The target is the ArnR1-like winged helix-turn-helix domain-containing protein from Sulfodiicoccus acidiphilus.

Here is its sequence: MRMLNKRELAIYLELRRKFGYLPFNIGDALSHMRPYFSPKVVLSVLRYLIKSGLVSEIDNFTFKLNDLEDYLFIDVVYPYLLRKASLRRRSQR

And here is our starting nanobody, numbered straight along the chain: EVQLQASGGGLVQAGGSLRLSCAASGRTFSDYITAWFRQAPGKEREFVTAISWRTGRTSYTDSVKGRFTISRDNAKNTVYLEMNSLKPEDTAVYYCATFRLSLSALSLDDKFEMYWGQGTQVTVSS

Here is the predicted structure of the unmutated complex.
């Protein structure tokens, strides 16, 4: 999974400021983001956030954000730390 | 690919009613979402309402809640927007659009596709 670009991160964080981790529908998201981005941009980013696991689909109309730190820990930090620990055991020879 | 035809606009006096239609033809999917947007002169296109084809769930922007009703006729692949208690502020070109957000859609290497109908003018006089 690739790192979020500035647009994706901005949309994620602005949605988090508005809705927290509570459910929201696509209409609420589109209305909130209207001053900043076109509907197509918001929807395209939302689809990518769903693919990446940063947004959970409750149904094809209603969503919730997942915690960014938990995501980074599970997909980036924890695998990296386990790999570093494995390398240290091998280098003890 | 889907084609959308929006119709039903017109001129009405404040307090009046109109019913817009958005007919879909071509390849359709049960996880489509159809939304209505509107654009007043000199303003950005804004979200009005949406409906899920799969579940029938709806969302409305605050300024139209209680006055507008969106519905879908599954047999006709047509979405309707019933507009009541119309105000001069509702004057705009209304556009319907259809898209999918489900992970069960085609490969996510393909770009996001959003299909638009042509606009239909709604004018509300005082």
């Amino acid at each position: 999974m690739r790192m979020l670009n500035k647009r994706e991160l901005a949309i994620y964080l602005e949605l988090r400021r508005k809705f927290g981790y509570l459910p929201f529908n696509i209409g609420d998201a589109l209305s909130h983001m209207r001053p900043y981005f076109s509907p197509k941009v918001v929807l395209s980013v939302l689809r990518y956030l769903i693919k990446s696991g940063l947004v959970s689909e409750i149904d094809n109309f209603t969503f919730k954000l997942n915690d960014l730190e938990d995501y980074l820990f599970i997909d980036v930090v924890y695998p990296y730390l386990l790999r570093k620990a494995s390398l240290r055991r091998r280098s003890q020879r | 690919e889907v084609q959308l035809q929006a119709s039903g606009g017109g001129l009405v006096q404040a307090g009046g009613s109109l019913r817009l239609s958005c007919a879909a033809s071509g390849r359709t999917f049960s996880d489509y979402i159809t939304a209505w947007f509107r654009q007043a002169p000199g303003k950005e296109r804004e979200f009005v309402t949406a409906i899920s084809w799969r579940t029938g769930r709806t969302s409305y922007t605050d300024s139209v809640k209680g006055r507008f009703t969106i519905s879908r006729d599954n047999a006709k692949n047509t979405v309707y927007l019933e507009m009541n208690s119309l105000k001069p502020e509702d004057t705009a070109v209304y556009y319907c659009a259809t898209f999918r957000l489900s992970l069960s859609a085609l490969s996510l290497d393909d770009k996001f596709e959003m299909y638009w109908g042509q606009g239909t003018q709604v004018t509300v006089s005082s």

Every structure and every change in binding here is a model's prediction rather than a measurement.

## Trial 1: Positions 51 and 102

We begin with Ile51→Asn/Ser102→Ile, and the predicted consequence for complex formation is a large loss. In the binder, Ile51 of CDR2 only grazes the target's Phe61, and Ser102 of CDR3 grazes its Glu57. The variant cannot be placed reliably, and such faint contacts don't explain why. The starting design remains the parent sequence.

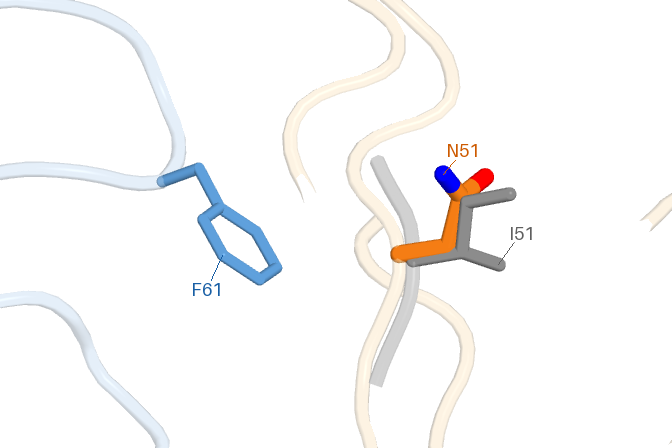
Ile51→Asn beside the target's Phe61, with the old side chain gray, the new one orange and the target blue. Dashes in these pictures mark polar contacts in a single prediction; the text counts only contacts that most of the models share.

## Trial 2: Position 52

Within the binder, Ser52→Val sharply decreases predicted affinity. This CDR2 serine hydrogen-bonds to the target's Asn60 and rests against its Phe61. Valine trades the hydroxyl for a branched hydrocarbon, which may crowd that spot, and no convincing complex emerges. We keep serine.

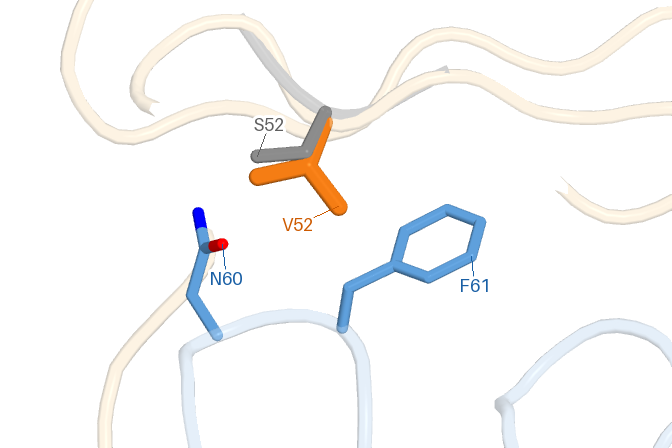
Ser52→Val next to the target's Asn60 and Phe61.

## Trial 3: Positions 52 and 54

With Ser52→Trp/Arg54→Gln in place, modelled binding falls steeply. The binder's Arg54 only brushes the target's Asn60, whereas Ser52 fits closely against Asn60 and Phe61. The variant's position is uncertain, and we might suspect tryptophan's bulk, though the two swaps aren't separated here. Neither stays.

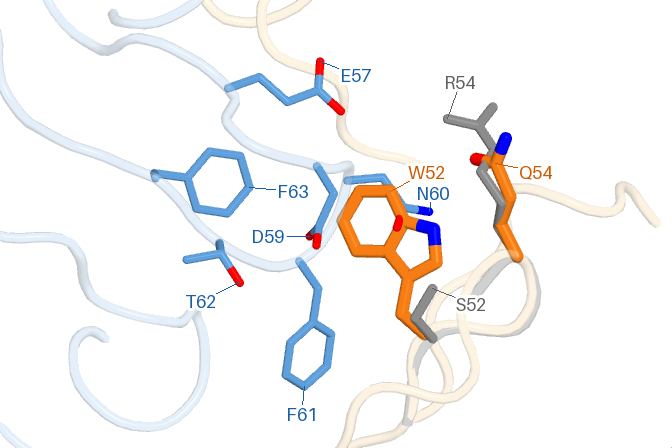
Ser52→Trp/Arg54→Gln among target residues including Asp59, Asn60 and Phe61.

## Trial 4: Positions 51 and 102 again

If Ile51→Met/Ser102→Asn is engineered into this binder, the target is expected to find it a much looser partner. Methionine stays hydrophobic and asparagine stays polar, yet the model finds no dependable arrangement. The original light contacts with the target's Phe61 and Glu57 again offer little explanation, and we drop the pair.

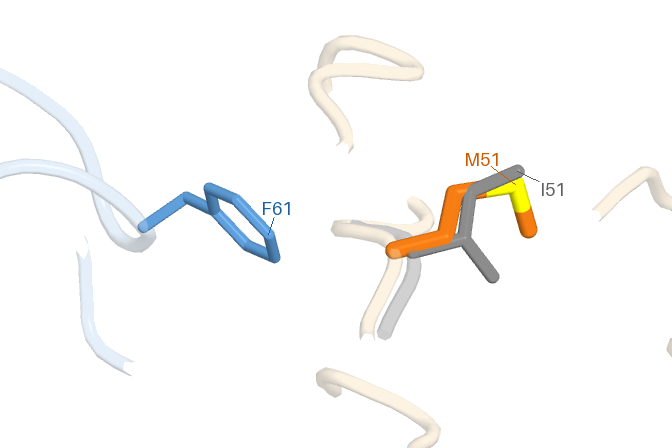
Ile51→Met near the target's Phe61.

## Trial 5: Position 31

Asp31→Pro sends predicted affinity far down. The binder's Asp31, in CDR1, just reaches the target's Asn60, and with proline we have no trustworthy contacts to inspect. Proline restricts the backbone and lacks an amide hydrogen, so it may distort the loop. Aspartate stays.

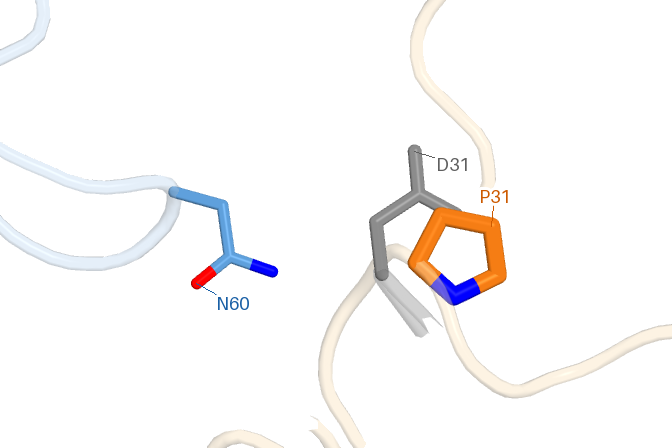
Asp31→Pro alongside the target's Asn60.

## Trial 6: Position 54

According to the structural model, Arg54→Leu increases binding to the target. This CDR2 arginine skims the target's Asn60, while leucine makes no lasting contact, and the binder's Ser52 even loses its hydrogen bond to Asn60. So the contacts don't explain the gain. Shedding a positive charge may help against a target rich in basic residues. This variant becomes the parent sequence.

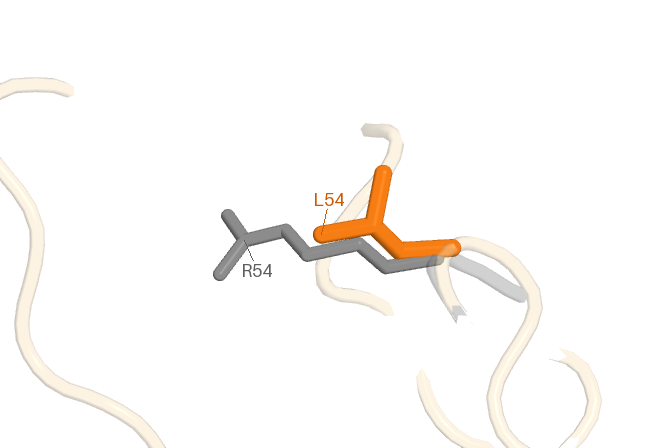
Arg54→Leu, with no target residue close enough to draw.

## Trial 7: Positions 102 and 105

For Ser102→Gly/Ala105→Gly, the computed consequence for complex formation is essentially no difference. In the parent sequence, Ser102 hydrogen-bonds to the target's Glu57; glycine merely brushes Glu57 and Arg47. Position 105, also in CDR3, has no steady contact either way.

Elsewhere, the binder's Glu44 and Glu46 let go of the target's Arg34, while its Asp31 and Ser52 gain hydrogen bonds to the target's Asn60. These shifts may cancel out. We don't adopt the pair.

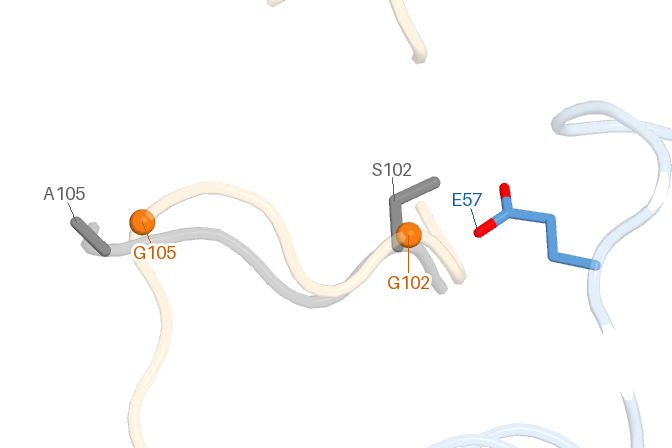
Ser102→Gly/Ala105→Gly with the target's Glu57.

## Trial 8: Position 111

Within the binder's CDR3, Lys111→Pro greatly decreases computed affinity. Lysine has only a glancing contact with the target's Arg47, and the proline variant finds no reliable fit. Perhaps a constrained backbone displaces the binder's neighbouring Phe112, which lies against a target helix. Lysine remains.

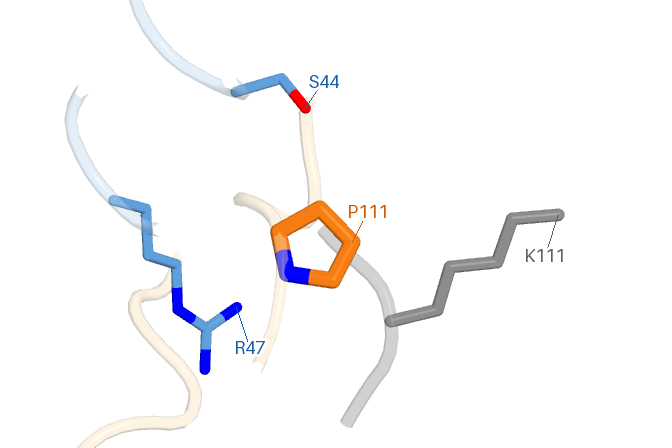
Lys111→Pro near the target's Ser44 and Arg47.

## Trial 9: Position 99

With Phe99→Ile in place, predicted binding drops heavily. This CDR3 ring lies against the target's Ile26 and Leu43, and without it the complex is poorly defined. Isoleucine is hydrophobic too, but shorter and branched, so it probably cannot cover the same patch. We keep the ring.

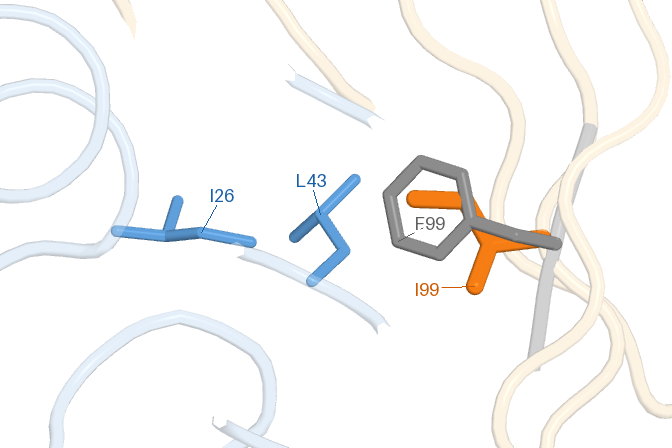
Phe99→Ile facing the target's Ile26 and Leu43.

## Trial 10: Position 50

Build Ala50→Pro into the binder, and the model predicts a far looser partner. Ala50, at the start of CDR2, sets its methyl group against the target's Phe61. The variant has no settled placement, plausibly because proline disturbs the backbone supporting that contact. We leave it behind.

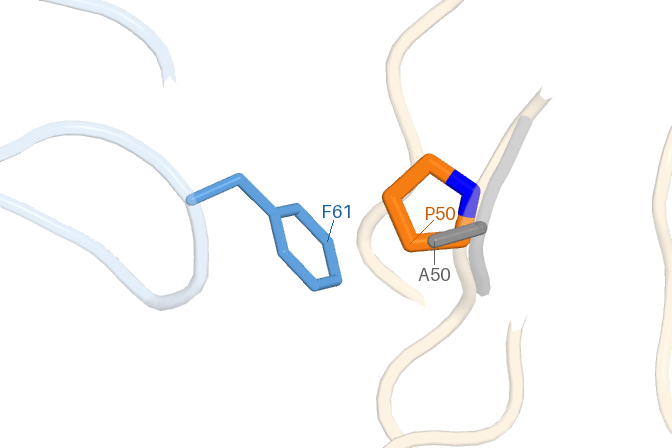
Ala50→Pro beside the target's Phe61.

## Trial 11: Positions 50 and 99

For Ala50→Gly/Phe99→Leu, expected affinity is down by a wide margin. Glycine removes the binder's methyl next to the target's Phe61, and leucine replaces the ring over its Ile26 and Leu43. No credible complex remains. Either loss of packing could be responsible, and neither swap goes forward.

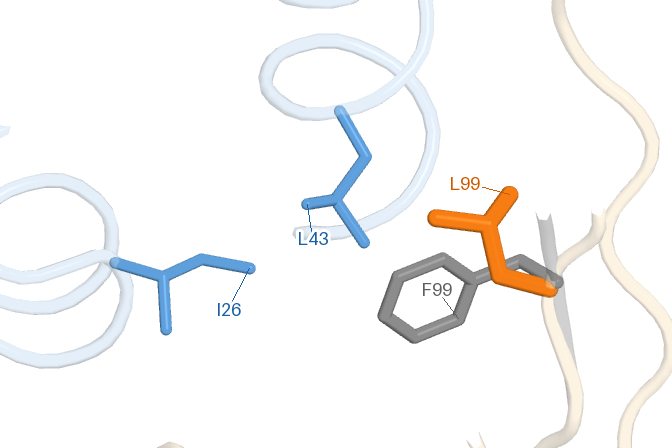
Phe99→Leu opposite the target's Ile26 and Leu43.

## Trial 12: Position 112

According to the model, Phe112→His greatly decreases binding. The binder's Phe112 spreads across Lys40, Leu43, Ser44 and Arg47 on a target helix, while histidine holds no consistent contact. Its smaller, more polar ring presumably suits the leucine and the hydrocarbon stems of lysine and arginine less well. Phenylalanine stays.

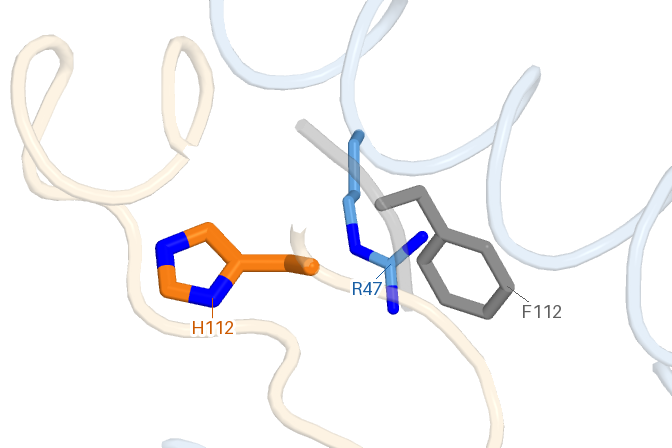
Phe112→His with the target's Arg47.

## Trial 13: Position 33

Next comes Ile33→Ala, and its predicted effect on complex formation is a large loss. Ile33, in CDR1, is one of the binder's side chains surrounding the target's Phe61. Trimming it to a methyl likely leaves a gap beside that ring, although the variant's pose is too uncertain to show this. We retain isoleucine.

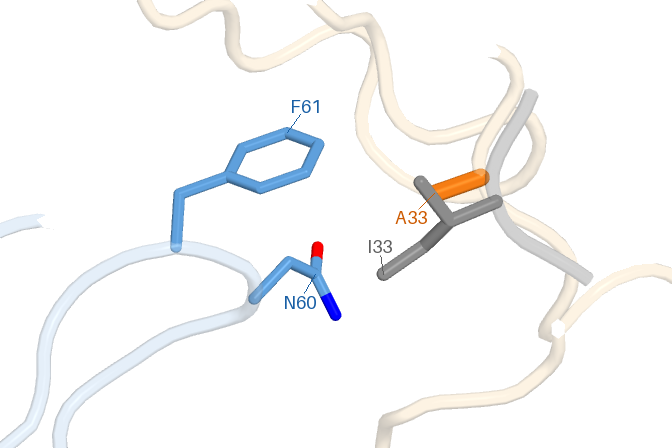
Ile33→Ala near the target's Asn60 and Phe61.

## Trial 14: Positions 52 and 110

Within the binder, Ser52→Arg/Asp110→Tyr severely decreases modelled affinity. Ser52 nestles against the target's Asn60 and Phe61, and Asp110, in CDR3, lightly meets its Arg47. The new contacts cannot be read with confidence. Every larger residue tried at 52 has accompanied a loss, suggesting limited room, but removing a negative charge near Arg47 could also hurt. We discard both swaps.

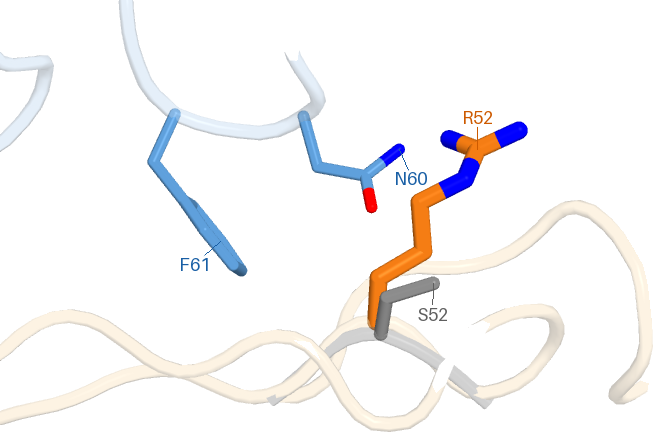
Ser52→Arg beside the target's Asn60 and Phe61.

## Trial 15: Position 100

With Arg100→Lys in place, computed binding stays about level. This CDR3 swap keeps the positive charge, and a faint contact with the target's Arg47 becomes a backbone hydrogen bond. The binder's Ser52 regains its bond to the target's Asn60, while its Met114 leaves the target's Pro39. Added hydrogen bonds need not mean a better design, and the parent sequence is unchanged.

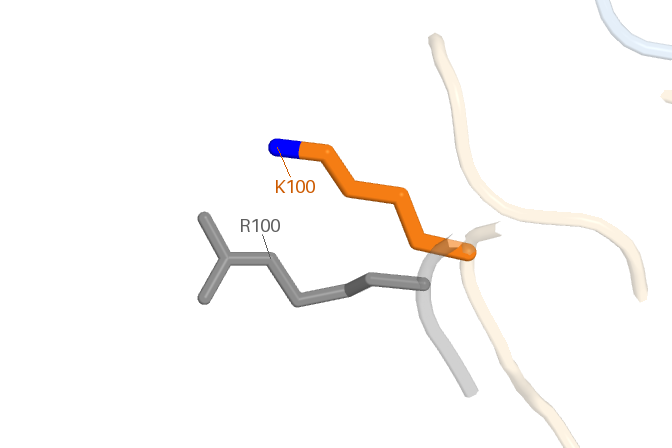
Arg100→Lys, with no target residue near enough to appear.

## Trial 16: Positions 103 and 114

If Leu103→Val/Met114→Phe is engineered into CDR3, the target is predicted to find the binder a tighter partner. Valine keeps leucine's contacts with the target's Arg47 and Lys51 but gives up Ile50. Phenylalanine keeps methionine's contacts with the target's Lys40 and Leu43 but gives up Pro39.

Meanwhile, the binder's Asp110 gains a salt bridge to Arg47, and its Ser52 bonds to the target's Asn60 again. The loop may sit better along the helix, though we can't credit either swap alone. Both join Leu54 in the parent sequence.

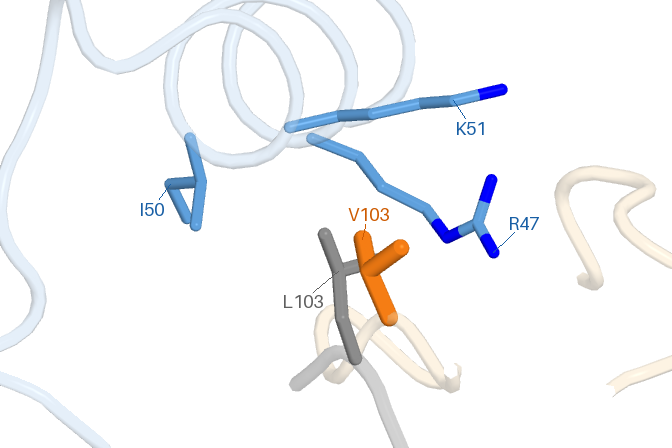
Leu103→Val by the target's Arg47, Ile50 and Lys51.

## Trial 17: Position 57

On Arg57→Ser, the verdict is that predicted affinity goes up. This CDR2 arginine forms a salt bridge with the target's Asp59 and leans on its Phe61. Serine surrenders both and hydrogen-bonds to the target's Asn60, as the binder's Ser52 loses that bond.

Farther away, the binder's Phe47 picks up the target's Ile26, and its Phe112 slips off the target's Lys40. A short polar side chain may fit this target loop more easily than a long, flexible, charged one. We carry serine forward.

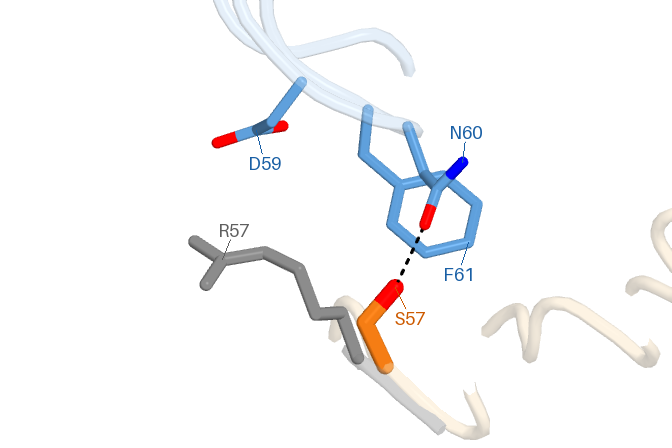
Arg57→Ser with the target's Asp59, Asn60 and Phe61.

## Trial 18: Position 105

According to the structural model, Ala105→Gly leaves binding practically unaffected. Neither residue at this CDR3 position stays in touch with the target, so the methyl group seems dispensable. We keep the parent sequence.

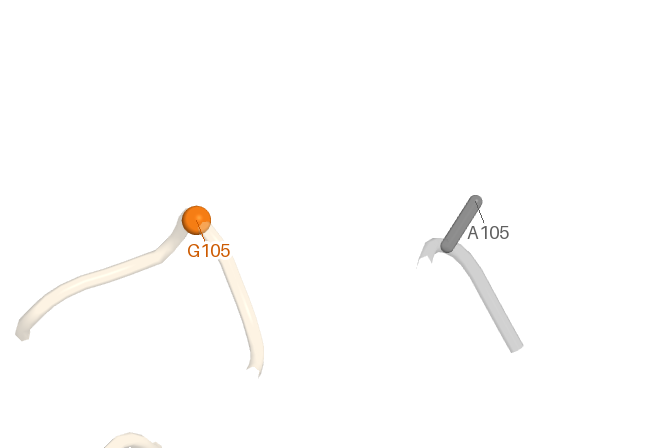
Ala105→Gly, with no target residue within drawing range.

## Trial 19: Positions 50 and 114

For Ala50→Leu/Phe114→Asp, the modelled consequence for complex formation is a large loss. Leucine may crowd the target's Phe61, where the binder's alanine fits, and aspartate puts a charge where a ring covered the target's Leu43 and Lys40. With two swaps and no secure placement, we can't divide the blame. Neither is kept.

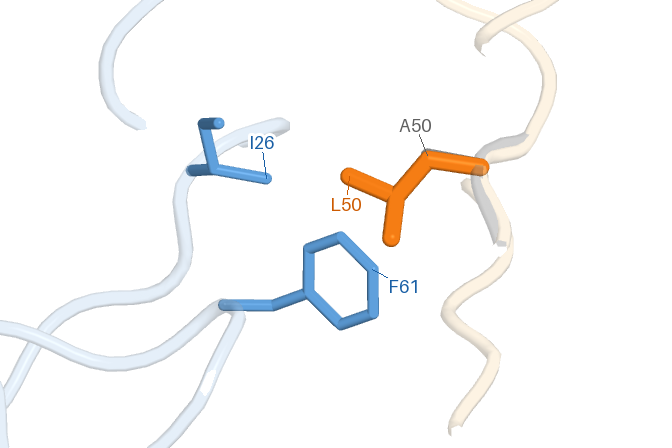
Ala50→Leu near the target's Ile26 and Phe61.

## What this target wants

The best design carries Arg54→Leu/Arg57→Ser/Leu103→Val/Met114→Phe and is predicted to bind far better than the start, through a confidently modelled interface.

Here is its sequence: EVQLQASGGGLVQAGGSLRLSCAASGRTFSDYITAWFRQAPGKEREFVTAISWLTGSTSYTDSVKGRFTISRDNAKNTVYLEMNSLKPEDTAVYYCATFRLSVSALSLDDKFEFYWGQGTQVTVSS

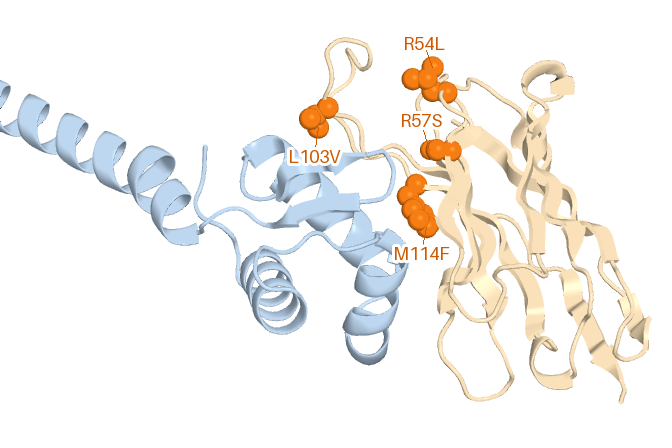
The whole final complex, with the target pale blue, the binder pale orange and the side chains that differ from the start as orange spheres.

Around the target's Asn60 and Phe61 loop, the predictions favor a close fit from mostly small side chains. The binder's hydrophobic Ile33 and compact Ala50 meet Phe61, as does its Ser59, which also bonds to the target's Asn25. Its short, polar Ser52, Thr55 and Ser57 surround Asn60, and nearby, leucine is preferred to arginine at 54.

Along the target's helices, they favor hydrophobic packing from CDR3. The binder's Phe99, Phe112 and Phe114 gather on the target's Leu43 together with Leu101, while its Val103 and negatively charged Asp110 engage the target's Arg47 and Lys51. Remember that Val103 and Phe114 are supported only as a pair. The framework takes part too, though no trial tests it: aromatic Phe37, Phe47 and Trp116 cover a target surface that includes Ile26, Leu30 and Pro39, and acidic Glu44 and Glu46 meet the target's Arg34.

Finally, the predictions argue against enlarging the binder's Ser52, shrinking its Ile33, Phe99 or Phe112, or putting proline at 31, 50 or 111. Both paired swaps at 51 and 102 also fare badly, so a position that scarcely meets the target isn't necessarily free to change.